A protein surface on which greasy side chains lie next to charged ones sets a binder two tasks: it must cover the hydrophobic groups closely, and it must do so without leaving polar groups stranded from water. The target here, a bacterial DUF6922 domain-containing protein, offered such a surface, largely helical, with leucine, isoleucine and phenylalanine lying near lysine and arginine. Every structure and binding effect described below was computed, and however reasonable it seems, none was measured.

The target sequence was: MNQEFLRNNFGQGILWSKDIRNMDVKEDKVYIIHQVLSYGNLKQIRKLFEVYMPKEIIDVFVNYPQRIYSPAVFNFVKNFILNLKEKDLLPNKYVKTSF

The starting design, an 89-residue minibinder, was: SFFELLAARGYYPKNLSLNELMKQVAVVEFKLDPDQTEEVAFKALADPGFQRAYVEAMKAESDEAYDAAEDAMRDHIREVARKYLEENQ

Structure prediction before any mutation:
């Protein structure tokens, strides 16, 4: 279930930094949520909200930041997708830096 | 490039991520550099028309409705990019 489910719904392309064959929907929640929010297409984002409760997604985004987003996508995810305009989230915890 | 060939013939890939959609319009169609592309992306994703089209894509219950909404999203990015060039050229 976990390997085929992840491949069928999210694909290796957006989960590229981890071996999808060893991934689990529950164990890799933080990684999956961030990868899909930042790099997923709209169908994959819809599936994300079918896989995880909205509360779980928001909790991961707020409490376990990942520095993988562009500035534009970070603002869109925070303020529009997750409706977190009132939260004072530090962009430097989410926006990737060039190096 | 393969994407440039498809764009010249009016064929656009479907089911793109936001980053891919921005690249398709801003980089491939409008030839913007990375800094210009980020500025256009920031404006497009904040654009109410784009956001309404995004909601329609998220709500779509058929491939036709999804494709129409994605095309509308692309059109909004084009309008933002066109306006950007007029103001910053």
């Amino acid at each position: 279930m976990n390997q085929e489910f992840l491949r069928n719904n999210f694909g290796q392309g957006i989960l590229w930094s981890k071996d999808i064959r060893n991934m689990d929907v529950k164990e890799d929640k933080v990684y999956i949520i961030h990868q899909v929010l930042s790099y997923g297409n709209l169908k994959q984002i819809r599936k994300l909200f079918e896989v995880y409760m909205p509360k779980e997604i928001i909790d991961v985004f707020v409490n376990y930041p990942q520095r993988i987003y562009s500035p534009a996508v970070f603002n869109f995810v925070k303020n529009f997708i997750l409706n977190l305009k009132e939260k004072d989230l530090l962009p430097n915890k989410y926006v990737k830096t060039s190096f | 490039s393969f994407f440039e060939l498809l764009a010249a013939r009016g064929y656009y890939p479907k089911n793109l991520s936001l980053n891919e959609l921005m690249k398709q319009v801003a980089v491939v169609e409008f030839k913007l550099d990375p800094d210009q592309t980020e500025e256009v992306a920031f404006k497009a994703l904040a654009d109410p028309g784009f956001q309404r089209a995004y909601v329609e894509a998220m709500k779509a219950e058929s491939d036709e409705a999804y494709d129409a909404a994605e095309d509308a999203m692309r059109d909004h990015i084009r309008e933002v990019a066109r306006k950007y060039l007029e103001e910053n050229q």

In this design, helix 3 of the binder lay along target P71 to F76, helix 4 reached from target F76, F80 and I81 across to L42 and R46, and helix 5 covered target L42 and K43. Each step altered the running best, initially the starting design.

The first step, N19->D in binder helix 2, left the ranking essentially unchanged. The asparagine had only grazed target S38, Y39, S70 and V73, and the aspartate grazed all but Y39. So peripheral a position probably had room for a charge. The change was not kept.

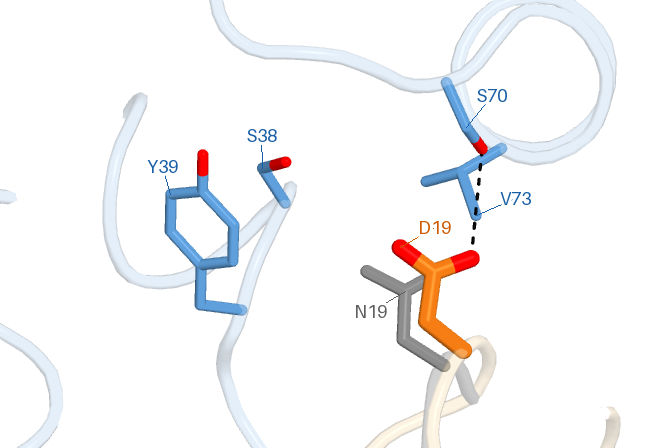
N19->D beside target S38, Y39, S70 and V73, with the old side chain gray, the new one orange and target residues blue. These views use one predicted model apiece and draw its polar contacts as dashes; only those that persist from model to model count as bonds in the text.

F42->E, in helix 3, was predicted to be tolerated but brought no gain. The phenylalanine had rested against target A72 and N75, whereas the glutamate retained only A72, suggesting that the ring contributed little.

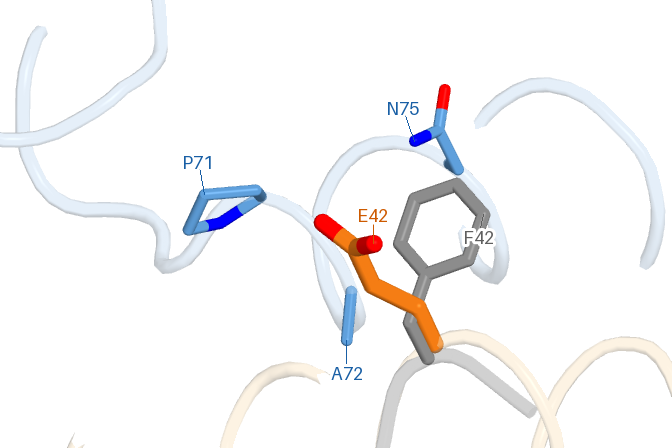
F42->E with target P71, A72 and N75.

The next step combined the loop changes L16->P and S17->L with A41->R in helix 3 and Q51->S in helix 4, and ranked far lower. No reliable complex emerged. Binder Q51 had lain against target F80, while the other positions had only brushed the target. Proline may have distorted the loop, but no change was tested separately.

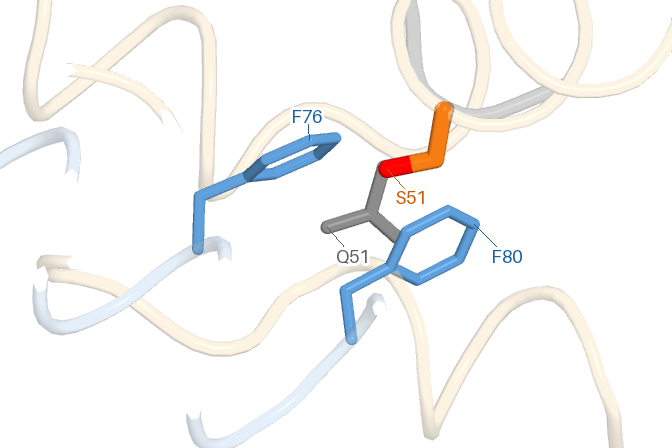
Q51->S near target F76 and F80, with the variant superposed on the earlier design's pose.

With A60->L, in the loop after helix 4, predicted binding was weaker. Both residues hydrogen-bonded to target R46 through their backbone, so the contacts did not explain the loss. The larger side chain gained no new partner.

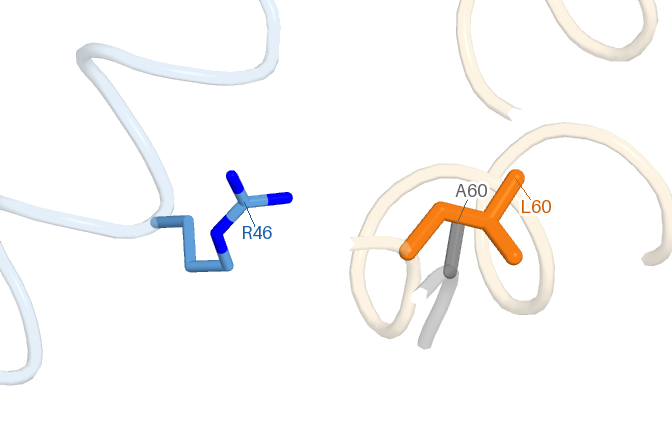
A60->L beside target R46.

S17->V, E38->D, A41->V and V55->A together were predicted to be severely damaging, and the binder could not be placed with confidence. Binder E38, in helix 3, had contacted target P71 and hydrogen-bonded to the backbone of A72, while V55, in helix 4, had met target F80. Shortening both might have cost these contacts, though the new valines could equally have been responsible.

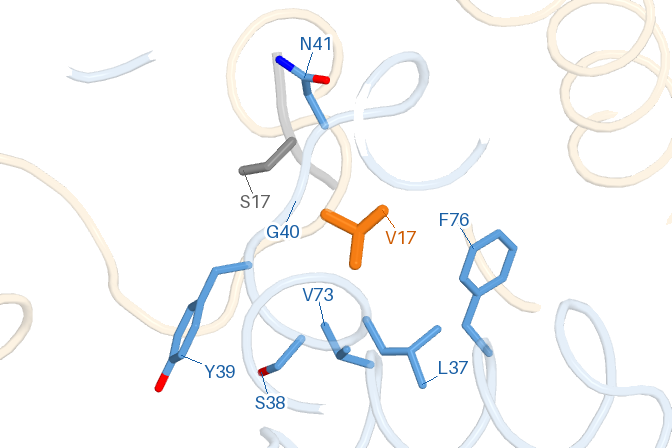
S17->V amid target L37, S38, Y39, G40, N41, V73 and F76.

A variant carrying L18->Q in helix 2, L45->F in helix 3, and V55->K and A57->V in helix 4 ranked level with the running best. Binder Q18 still met target F76, F45 covered A72, V73 and F76 as the leucine had, and K55 stayed against F80. Long polar side chains can offer their methylene groups to a ring, which may explain the tolerance. Binder V57 reached target L42 and bonded to R46 through its backbone, while Y66 lost L42. Nothing was carried forward.

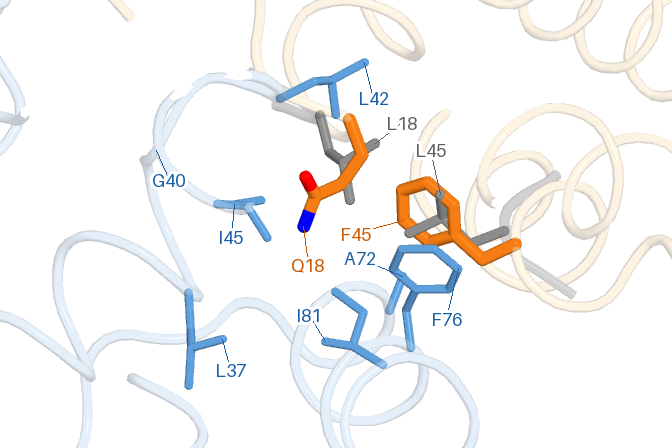
L45->F and L18->Q with target L37, G40, L42, I45, A72, F76 and I81.

Y66->F, in helix 5, ranked higher and became the running best. Either ring lay against target L42 and K43, so the chemical difference was one hydroxyl group, which was perhaps costly to shield from water there. Binder N15 also rearranged, bonding to target N41 through its side chain instead of its backbone and gaining a bond to the K43 backbone, while binder Y54 lost target F80.

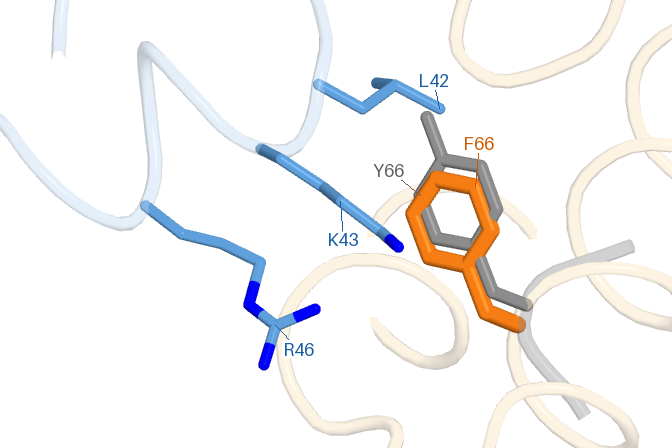
Y66->F against target L42, K43 and R46.

On this background, Y54->F, V55->T and K59->A in helix 4, together with F66->E, made no appreciable difference to predicted binding. Binder F54 regained target F80, T55 drew away from it, and position 59 remained out of contact. E66 gave up target L42 but formed salt bridges with K43 and R46, while binder N15 lost several interactions with N41 and K43. Gains and losses may have cancelled, and the variant was set aside.

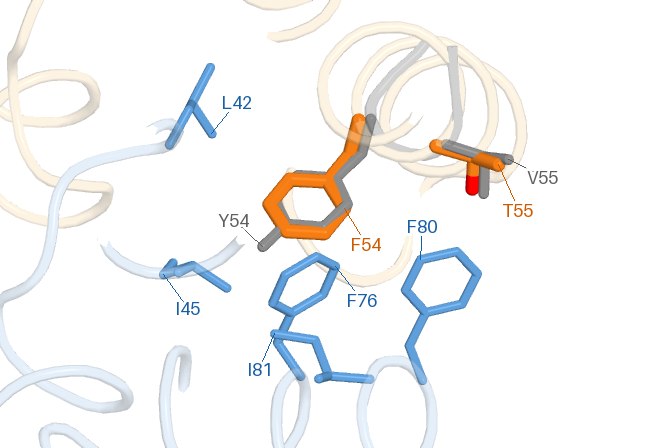
Y54->F and V55->T with target L42, I45, F76, F80 and I81.

Y54->F and V55->T were next joined by N15->S, in the loop before helix 2, and F66->L; again the ranking held steady. The serine lost the asparagine's hydrogen bonds and retained only contact with target K43. Binder F54, however, added target I45 and F80, possibly in compensation, and L66 covered L42 and K43 as the ring had. The running best stayed in place.

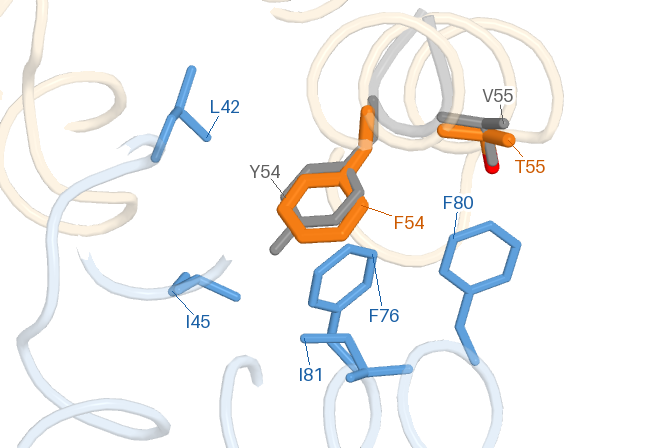
Y54->F and V55->T beside target L42, I45, F76, F80 and I81.

The single change F50->V, in helix 4, was predicted to bind more weakly. The phenylalanine had leaned on target F76, with which the valine made no lasting contact, presumably because it was too short. Binder N15 also loosened its hold on target N41 and K43.

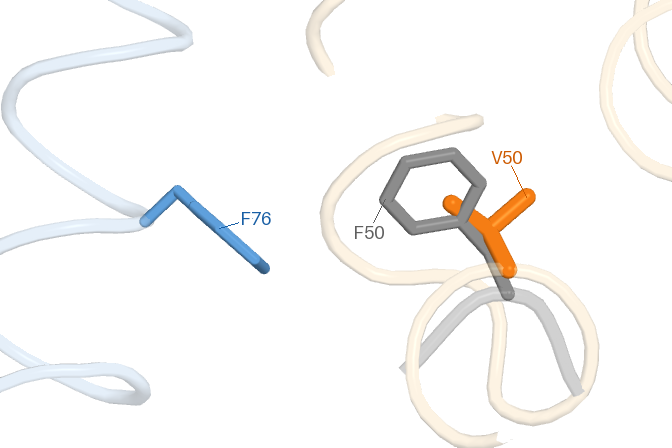
F50->V near target F76.

K14->R, a loop change, had a neutral predicted effect and was not retained. Neither basic side chain engaged the target consistently, although a salt bridge appeared between binder D63, in helix 5, and target K43.

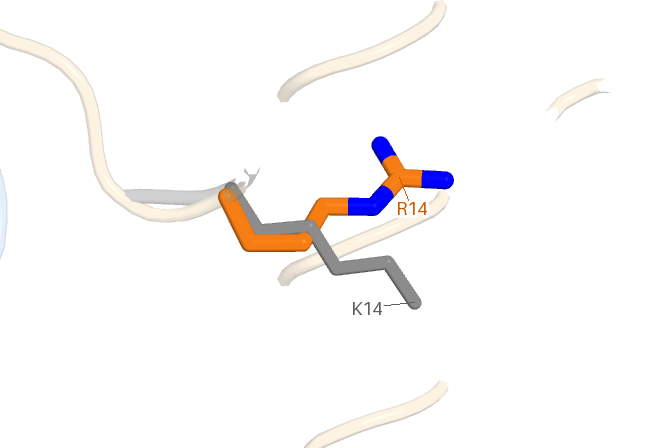
K14->R, with no target residue near enough to be drawn.

Combining L5->E in helix 1 with K14->R, L45->F and Y54->F was predicted to be advantageous, and the whole set entered the running best. Positions 5 and 14 lay off the interface. Binder F45 kept target A72, V73 and F76, while F54 added F80 to L42, F76 and I81, a hydrophobic cluster that plausibly suited a ring without a hydroxyl. Binder L16 gained a backbone-to-backbone bond with target L42, D63 paired with K43, and A57 replaced M58 in a backbone bond to R46. No single change could be credited, particularly as all but L5->E had appeared in neutral variants.

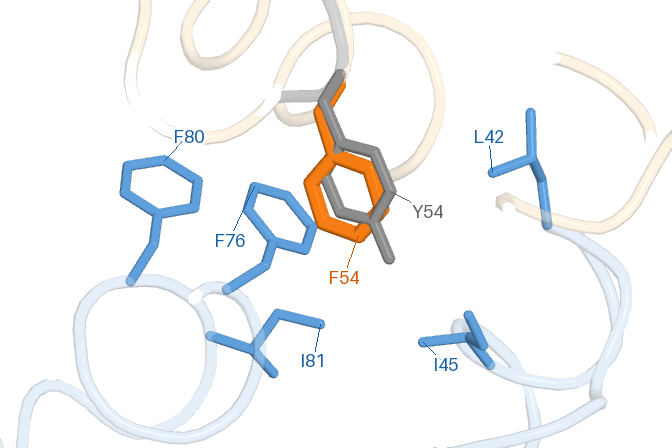
Y54->F among target L42, I45, F76, F80 and I81.

Predicted binding was weaker after L16->F, A57->F, D63->T and E70->Q. Binder F16 preserved its backbone bond, Q70 in helix 5 still met target L42, and F57 added contacts with L42 and K43. However, T63 could not form the salt bridge to K43, and binder F66 exchanged target L42 for R46. The lost charge or crowding by the new ring might each have mattered.

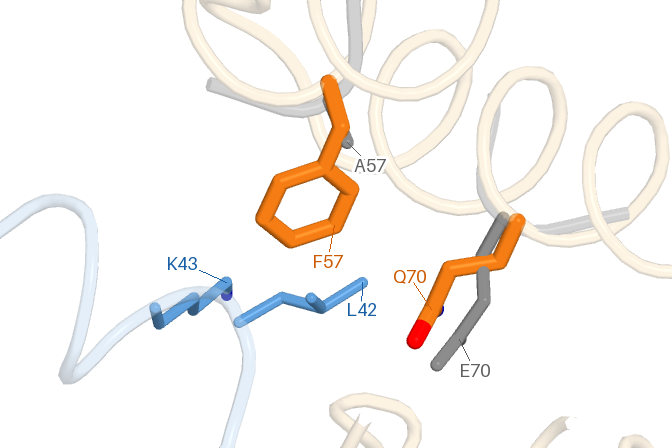
A57->F and E70->Q with target L42 and K43.

E4->R, A26->L and D35->E, in helices 1, 2 and 3 respectively, were tested with the reversion F45->L and proved tolerated in the prediction. The first three lay away from the target, and L45 covered the same target residues as F45, suggesting that either hydrophobe sufficed. Binder E38 lost its contacts with target P71 and A72 without evident cost. The running best was unchanged.

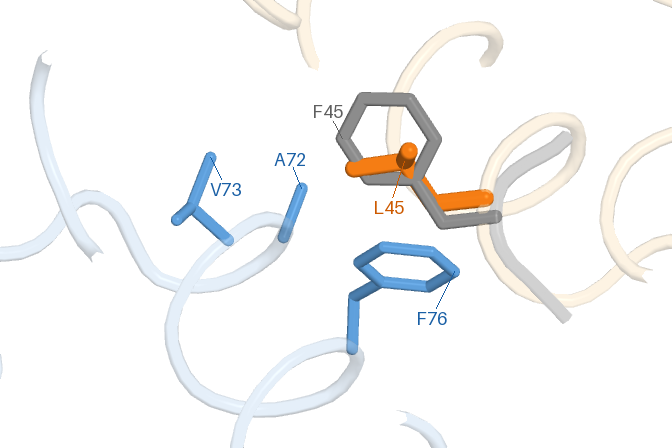
F45->L against target A72, V73 and F76.

The set L16->I, A57->V, F66->Y and E70->V ranked lower. Binder I16 kept its backbone bond and V57 reached target L42, but Y66 and V70 both withdrew from that leucine, and binder N15 lost its hydrogen bonds to target N41, L42 and K43. This agreed with the earlier preference for phenylalanine over tyrosine at position 66, without isolating it.

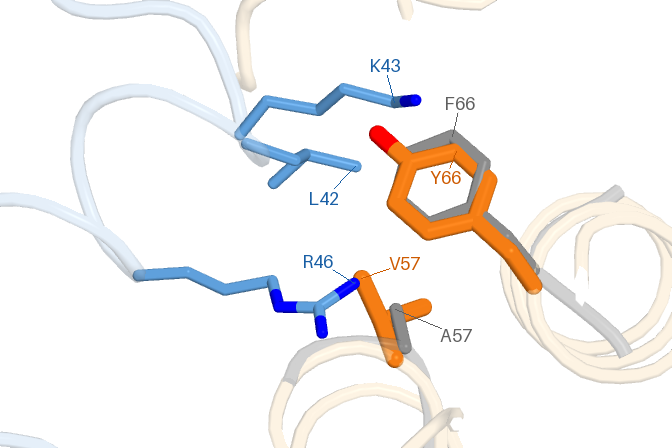
F66->Y and A57->V near target L42, K43 and R46.

Made alone, N15->S was predicted to be damaging. The serine still touched target N41 and K43 and bonded to the L42 backbone, but the bonds to N41 and the K43 backbone disappeared, as did the salt bridge from binder D63. The longer amide probably linked these groups better, although the earlier tolerance of serine showed that context mattered.

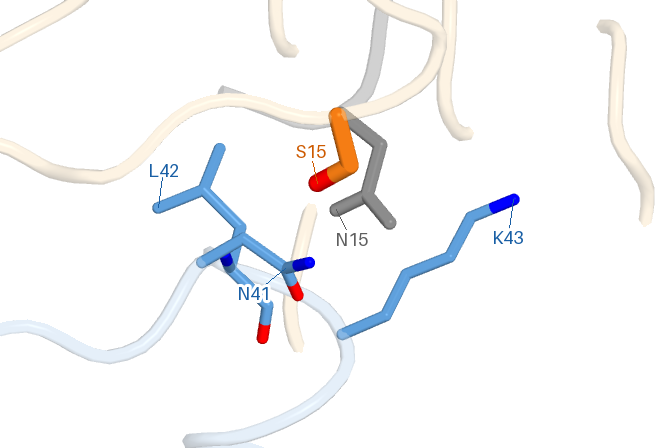
N15->S with target N41, L42 and K43.

With F45->Y, F54->W, V55->A and A57->I, predicted binding was far weaker. Binder Y45 kept its partners, but W54 traded target F80 for I45, and A55 also lost F80. I57 pressed against target L42 and R46, while binder M58 shifted from L42 to F49 and the D63 salt bridge vanished. The added bulk may have displaced helix 4, though the individual effects were not separable.

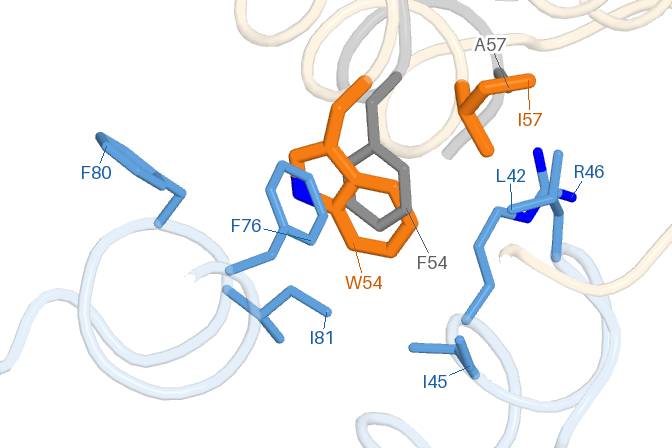
F54->W and A57->I with target L42, I45, R46, F76, F80 and I81.

The best design overall therefore carried L5->E, K14->R, L45->F, Y54->F and Y66->F. It ranked far higher than the starting design, and its interface was predicted with confidence.

Its sequence was: SFFEELAARGYYPRNLSLNELMKQVAVVEFKLDPDQTEEVAFKAFADPGFQRAFVEAMKAESDEAFDAAEDAMRDHIREVARKYLEENQ

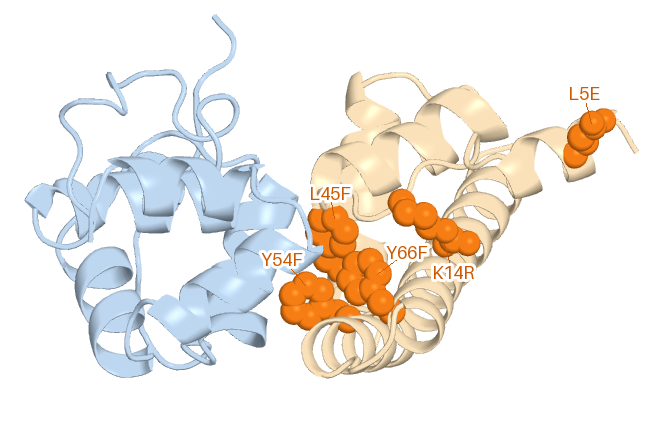
The whole final complex, with the target pale blue, the binder pale orange and side chains that differ from the start as orange spheres.

The predictions favored close hydrophobic cover of target L42, V73, F76, F80 and I81. On the binder, this meant phenylalanine at position 50, leucine or phenylalanine at 45, and phenylalanine at 54, with M58 and M73 against target L42. At position 66, phenylalanine was preferred to tyrosine, while leucine and glutamate were tolerated in combinations. The favored polar contacts came from asparagine at 15, bonding to target N41 and the adjacent backbone, from backbone groups at 16, 57 and 60, and possibly from D63 paired with target K43. Binder positions 19 and 42 accepted acidic residues. The predictions argued against shrinking F50 or N15 alone and against replacing A60 with leucine. Less certainly, because they came from combined changes, they also discouraged large side chains at 57, tryptophan at 54, alanine at 55 and replacement of loop residue S17 with a hydrophobe.